# Tuning a nanobody against a DUF6894 protein

The target is a DUF6894 domain-containing protein from an unclassified Mesorhizobium.

Target sequence: MVRDVRATMTIYYFDVEENGELTPDRAGVECTDFNHAKKEAVRAIVDMTRDALPDGDHHELQLTVRDKSGAVVLEVTLNFDARSGSR

Starting nanobody, numbered sequentially along the chain: QVQLVESGGGLVQPGGSLRLSCAASGFNFSSYTMNWVRQPPGKGLEWVSGIDGKTLSTTYADSVEGRFTIIRDNDKKMVYLQMTSLKTEDTAVYYCARYYVNGDMRIKLHEGQGTQVTVSS

Predicted starting complex, target first:
């Protein structure tokens, strides 16, 4: 019987780059495991894009997940471009 | 260009009060949870308070609950942190930050340059 699943938490660092502006994560976020960190990274970048789309033609996002040793364990990139055709 | 500019820090005695301000620009302000985080001398960042952009629901770290109040003005794109009953342990650089939030998951998307608060006799 699994009683203490949350007792093993892993810290990951989520660095966000939005349109060339990097925001490094110095605090870290406790996650249950890598798959938890990955799912939330993907959800975050998708939500950011969804909220930004009505206001612009271009949006570039990269979210980099690092472990406690500083190693990059995941990179998620989402880019949006809207180009007008000839009129 | 996203910008978050904090102000209102300073030197205050224990038991005193101080109000921090954060001016935001370059993003759809009312769509995001805004937060205050702080870095005490020689320590890592710790989360202080957050306020939802749509529901205006507020959350606080246990260490500041009942003493600090977070407020936002979506029309002016401002976030404030009203601090009362200040303690020497509240000494830190305070940062305004834009966060992604899902339950207990909080991912910092952008933060300002910070404003120093010093609580000392």
């Amino acid at each position: 019987m699994v009683r203490d699943v949350r007792a093993t938490m892993t810290i990951y660092y989520f660095d966000v780059e939005e349109n060339g502006e990097l925001t490094p994560d110095r605090a870290g976020v406790e996650c249950t495991d890598f798959n938890h960190a990955k799912k939330e990274a993907v959800r975050a970048i998708v939500d950011m894009t969804r909220d930004a789309l009505p206001d612009g033609d271009h949006h570039e996002l990269q979210l980099t997940v690092r472990d406690k040793s500083g190693a990059v364990v995941l990179e998620v990139t989402l880019n949006f471009d809207a180009r007008s055709g000839s009129r | 260009q996203v910008q978050l500019v904090e102000s209102g820090g300073g030197l205050v005695q224990p038991g005193g009060s101080l109000r921090l301000s954060c001016a935001a620009s370059g993003f759809n302000f009312s769509s995001y949870t805004m937060n205050w985080v702080r870095q005490p001398p020689g320590k890592g960042l710790e989360w202080v308070s957050g306020i939802d952009g749509k529901t205006l629901s507020t959350t606080y770290a246990d260490s500041v609950e009942g003493r600090f109040t977070i407020i936002r003005d979506n029309d002016k794109k401002m976030v404030y942190l009203q601090m009362t009953s200040l303690k020497t342990e509240d000494t830190a650089v305070y940062y305004c930050a834009r966060y992604y939030v899902n339950g207990d998951m909080r991912i910092k998307l952008h933060e300002g340059q910070g404003t120093q608060v010093t609580v000392s006799s």

Every structure and every effect on binding described here comes from computation, not from an experiment.

## The CDR3 loop and the helix around target E40

The first design, N102->Y, is predicted to bind far more loosely than the starting nanobody, which is our incumbent, or best design so far. N102 sits in the binder's CDR3 loop, where it rests against E40 on a target helix and hydrogen bonds to it. With tyrosine, no reliable binding arrangement emerges. The ring may be too bulky for a spot that suits a small amide.

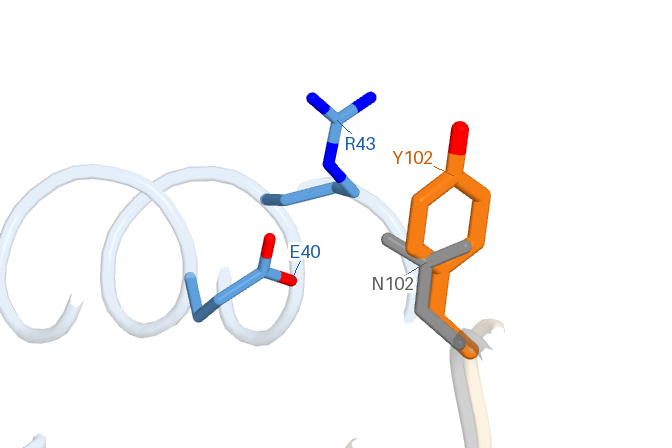
N102->Y near target E40 and R43, with the old side chain in gray, the new one in orange and target residues in blue. Dashes in these pictures mark polar contacts in a single prediction; some don't hold up in repeat predictions, and the text doesn't count them.

If the binder takes R98->N + N102->Y, predicted binding drops sharply. R98, at the base of CDR3, forms a salt bridge with target E18 that a neutral asparagine cannot make. The complex is again uncertain, but the tyrosine does that by itself, so the cost of changing R98 is unknown.

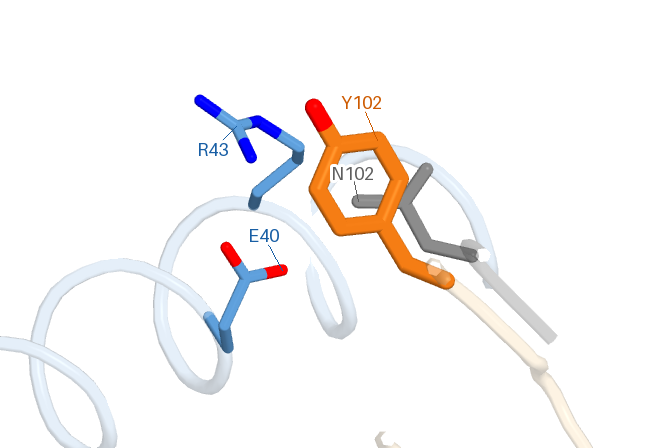
The N102->Y mutation of this pair, beside target E40 and R43.

Y100->S is likely a setback for computed binding. The binder's Y100 lies across target R43, A44 and D47 and hydrogen bonds to E40, whereas serine only grazes A44 and D47. Other contacts shift: binder N102 trades its hydrogen bond to target E40 for bonds to D47, and binder Y32 bonds to that residue's backbone. These polar gains apparently cannot replace the broad surface of the ring.

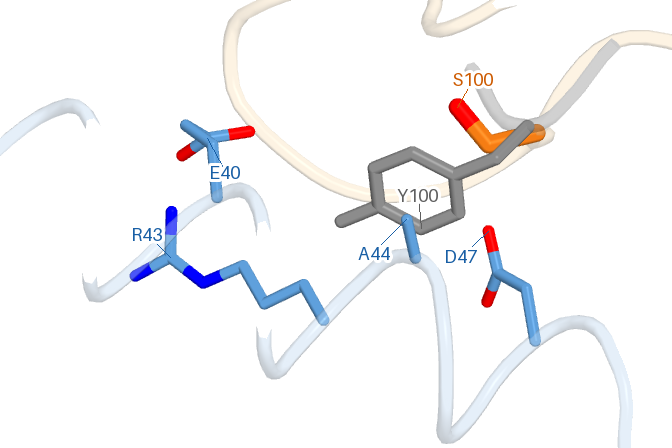
Y100->S with target E40, R43, A44 and D47.

For N102->Q, the predicted change in binding is a decrease. Glutamine keeps the amide that asparagine offers target E40 but carries it one carbon farther out, and the nanobody can no longer be placed with confidence. The penalty is smaller than with tyrosine, which suggests that size matters here.

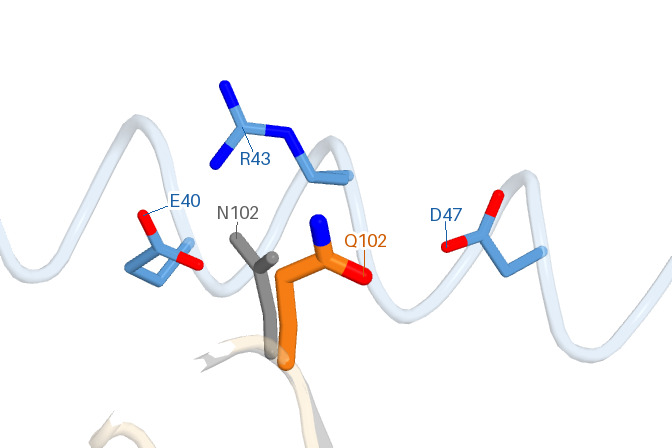
N102->Q with target E40, R43 and D47.

Y100->E comes out far looser than the incumbent in the prediction. It puts a negative charge where the binder's ring lay between target E40 and D47, both acidic. Repulsion on top of lost packing is a plausible cause, though the modelled complex is too uncertain to confirm it.

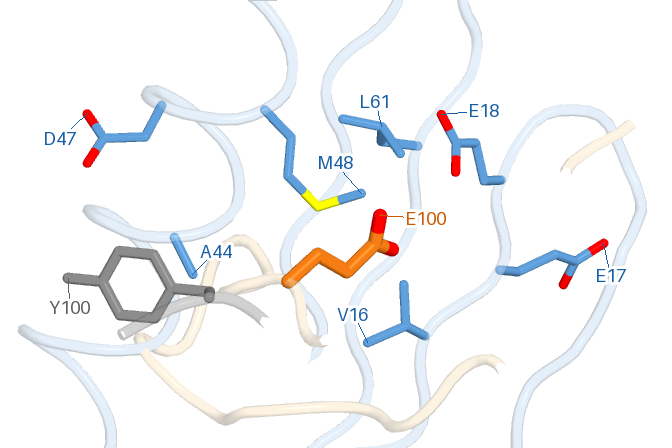
Y100->E laid onto the incumbent's pose, with target residues including E18, A44, D47 and M48.

## Along CDR3, between the target's helix and strands

With N102->Q + R106->Y applied, binding is expected to go down. In the incumbent, N102 hydrogen bonds to target E40, while binder R106 only brushes target V29. The pair yields no trustworthy complex and fares much like N102->Q alone, so the added tyrosine shows no sign of a rescue.

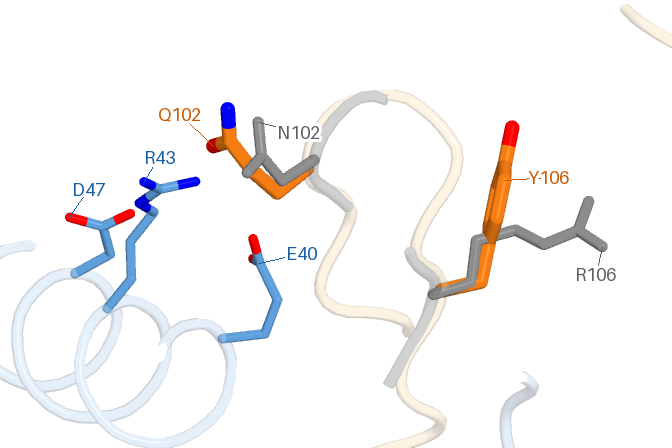
N102->Q + R106->Y, shown with target E40, R43 and D47.

N102->G + L109->N is likely a major setback for predicted affinity. The binder's L109 sits against the hydrophobic target residues V16 and M48, and its backbone hydrogen bonds to T23 on a target strand. Asparagine brings a polar group to that greasy patch, while glycine removes the side chain that met target E40. Either mutation could explain why no convincing fit is found.

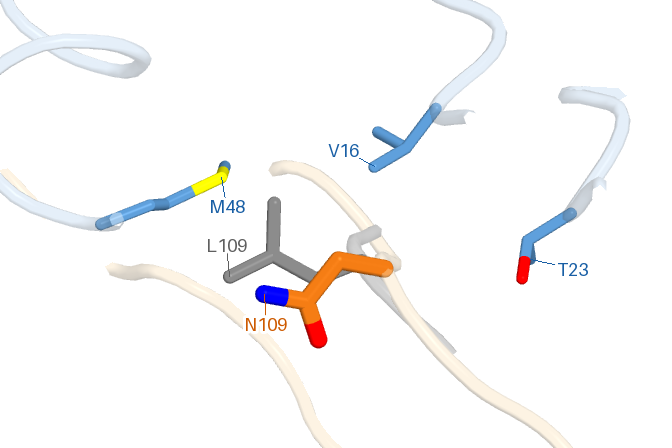
The L109->N mutation of this pair, with target V16, T23 and M48.

The forecast for Y100->P is a large decrease in binding. Proline has neither the aromatic face that covered the target helix nor the hydroxyl that reached target E40. It also restricts the backbone and might distort CDR3, but there is no dependable structure in which to check.

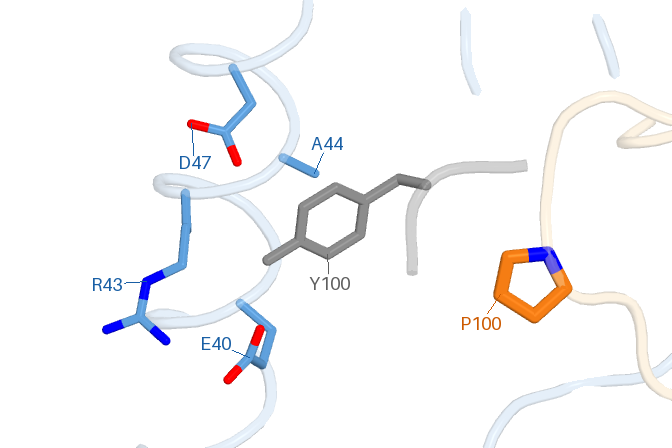
Y100->P overlaid on the incumbent's pose, beside target E40, R43, A44 and D47.

Y100->N + L109->M is predicted to hold the target much more loosely than the incumbent does. A small amide replaces the binder's ring on the helix, and a more flexible hydrophobic chain replaces the leucine on target V16 and M48. The docking is unresolved. Earlier designs make the missing tyrosine a suspect, but the methionine's share cannot be separated out.

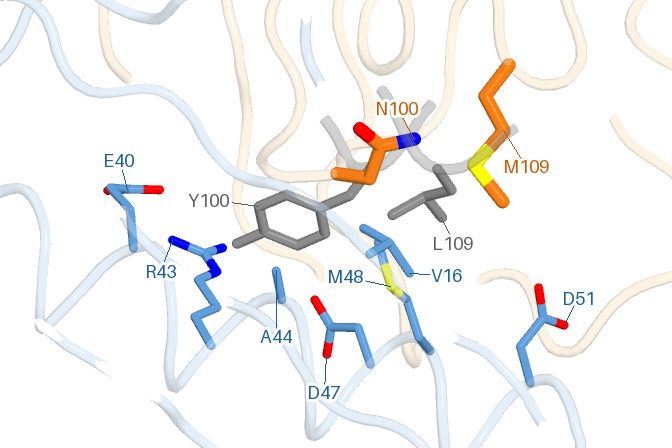
Y100->N + L109->M among target residues including V16, E40, A44, D47 and M48.

If I107->H is introduced, computed binding falls steeply. The binder's I107 nestles against target F14, on a strand, and E40, on the helix. Histidine is flatter and more polar, and it leaves the nanobody without a clear placement. The space beside F14 probably prefers an aliphatic side chain.

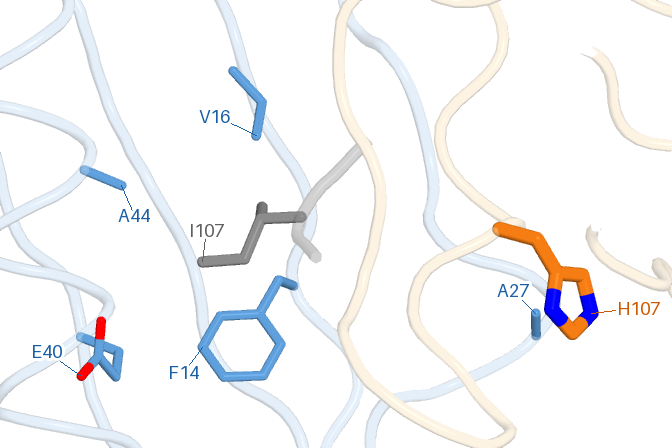
I107->H laid onto the incumbent's pose, with target F14, V16, A27, E40 and A44.

Y100->A is likely a big step backward in modelled binding, and it gives no credible complex. A methyl group cannot span target R43, A44 and D47 or hydrogen bond to E40. Since alanine adds no charge or unusual backbone constraint, simply losing the tyrosine side chain seems enough to do the damage.

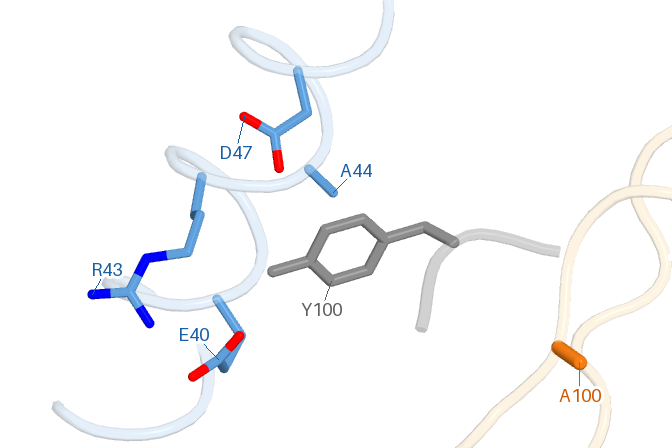
Y100->A overlaid on the incumbent's pose, near target E40, R43, A44 and D47.

For Y100->E + K108->S, the computed result is a steep decrease in binding. The binder's K108 leans on target T23 and holds its positive charge near target R26. Serine would remove that repulsion, though it offers less surface for packing. The complex is as unsettled as with Y100->E alone, so any effect of the serine is hidden.

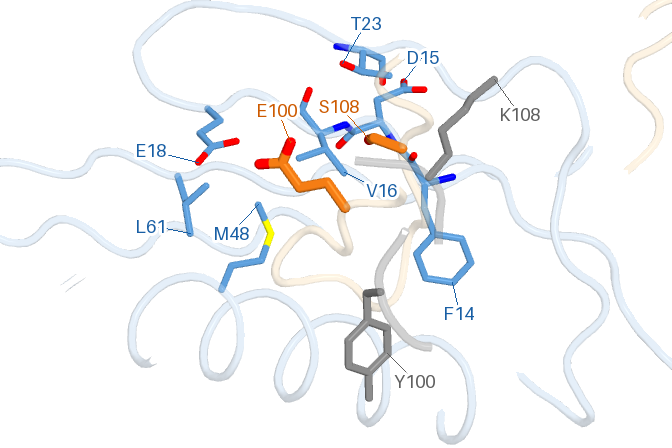
Y100->E + K108->S laid onto the incumbent's pose, with target residues including V16, E18, T23 and M48.

## Around target V29 and M48

R106->K is probably indistinguishable from the incumbent in predicted binding. Both side chains are long and positive, and both make only glancing contact with target V29. A conservative swap at the fringe of the interface has little to change, and the incumbent keeps R106.

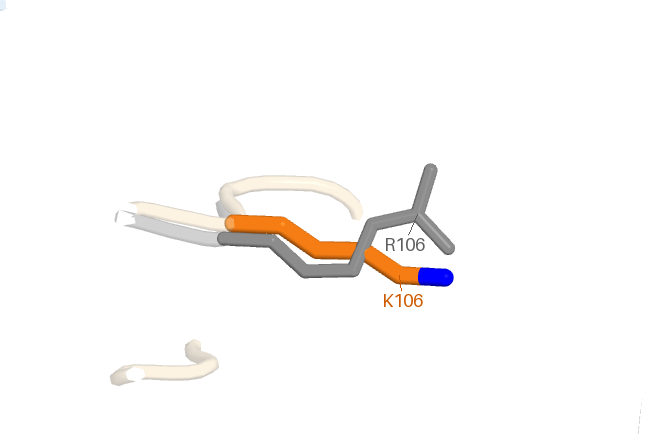
R106->K, with no target residue close enough to be drawn.

If the binder takes M105->I + L109->I, predicted binding goes up, and this design becomes the incumbent. Binder M105 touched target V29, C31, H36 and E40, while the shorter I105 keeps V29 and E40. Binder I109 retains the backbone hydrogen bond to target T23 and the packing against M48, but gives up V16.

The binder's Y100 also settles differently, leaving target R43 and E40 to hydrogen bond with D47 and touch M48. Binder N102 loses its hydrogen bond to target E40 too. Isoleucine branches close to the backbone, so the pair may favor a better-fitting loop shape, but neither mutation can be credited alone.

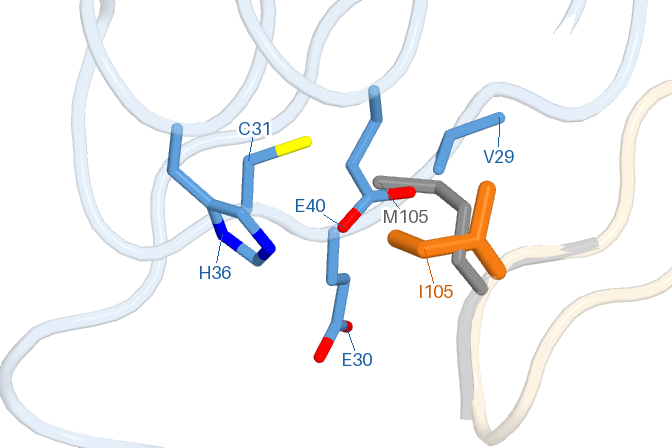
The M105->I mutation of this pair, with target V29, E30, C31, H36 and E40.

Y100->K, made on this new incumbent, is likely a severe setback for predicted binding. The tyrosine now covers target A44, D47 and M48 and hydrogen bonds to D47. Lysine might seem a good partner for an acidic helix, yet it produces no reliable complex. Opposite charge appears to be a poor substitute for the ring's shape.

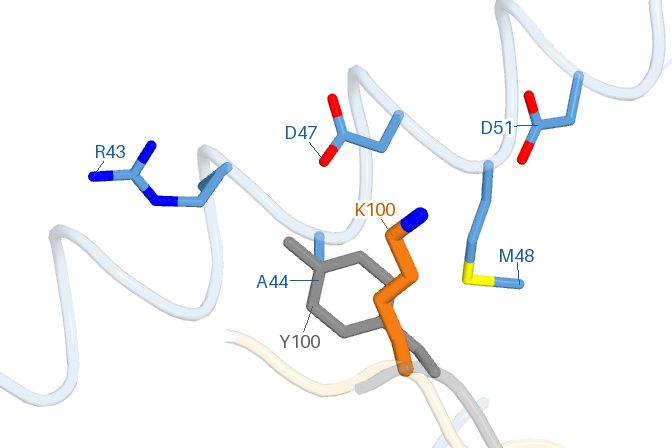
Y100->K with target R43, A44, D47, M48 and D51.

The expected effect of I105->L is a decrease in binding. Leucine touches target V29 and E40 just as isoleucine does, and binder N102 even regains its hydrogen bond to E40. The contacts do not explain the loss, although the position of the side chain's branch may matter to the loop.

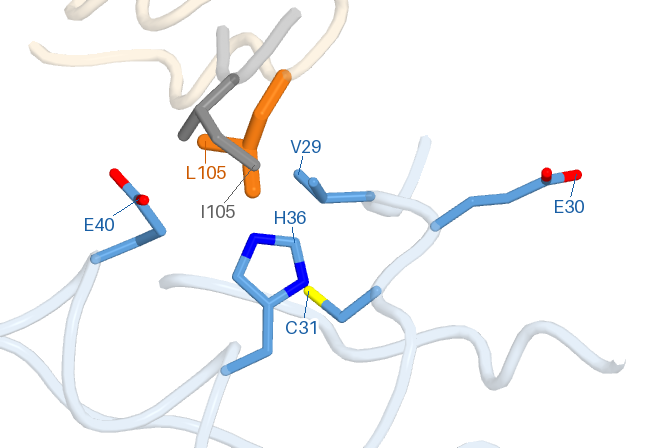
I105->L with target V29, E30, C31, H36 and E40.

## The strand and loop at target T23 and R26

K108->L is predicted to bind more tightly than the incumbent, and it takes over. Leucine preserves the contact with target T23 while removing the positive charge beside target R26. Elsewhere, binder L45 gains packing against R26, and binder I107 reaches target M48. Relieving the repulsion without giving up packing is the likely benefit.

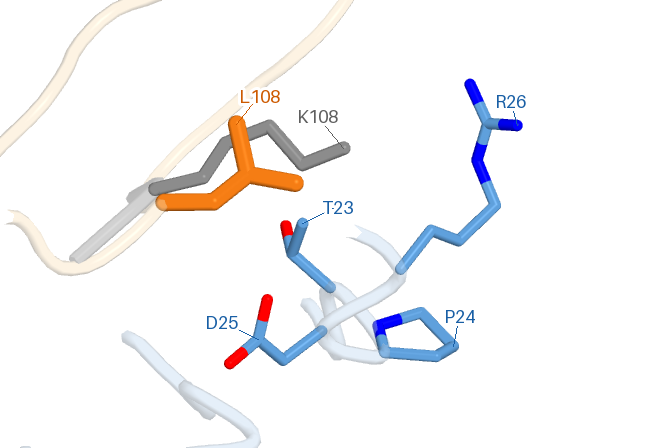
K108->L with target T23, P24, D25 and R26.

## The whole interface

The best design carries M105->I + K108->L + L109->I. Its predicted binding is far better than the starting nanobody's, though confidence in the modelled interface is only moderate.

Final sequence: QVQLVESGGGLVQPGGSLRLSCAASGFNFSSYTMNWVRQPPGKGLEWVSGIDGKTLSTTYADSVEGRFTIIRDNDKKMVYLQMTSLKTEDTAVYYCARYYVNGDIRILIHEGQGTQVTVSS

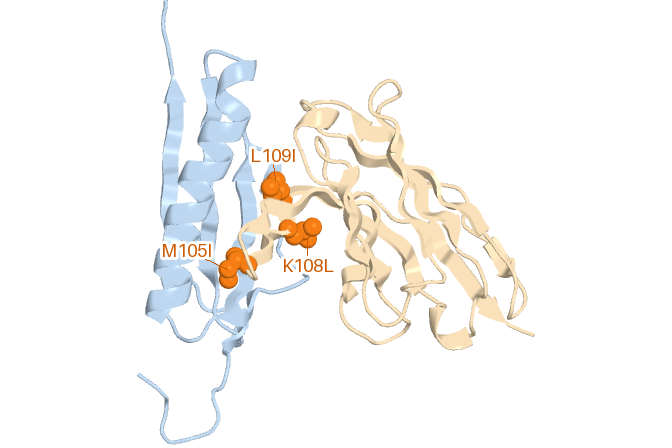
The whole final complex, with the target in pale blue, the binder in pale orange and the side chains that differ from the start as orange spheres.

The predictions favor a binder that lays a largely hydrophobic set of CDR3 side chains across the target's helix and strands. Tyrosine at binder position 100 is the clearest preference, covering target A44, D47 and M48 and hydrogen bonding to D47. Around it, branched aliphatic residues fare best: I105 on target V29 and E40, I107 on target F14 and M48, L108 on target T23, and I109 on target M48 with its backbone bonded to T23.

Polar contacts complete the modelled interface. Binder R98 forms a salt bridge with target E18, while target R26 takes a salt bridge from binder E111 and a hydrogen bond from binder Q39, though none of these is tested in isolation. At binder position 102, asparagine is favored over glutamine and tyrosine, perhaps for its size, since the best design does without its hydrogen bond to target E40. Binder position 106 accepts arginine or lysine.

The predictions argue against small, charged or proline replacements for the binder's Y100, histidine at 107, leucine in place of I105, and a positive charge at 108 beside target R26. They also give little reason to trade packing for extra hydrogen bonds: on this surface, a snug fit appears to count for more.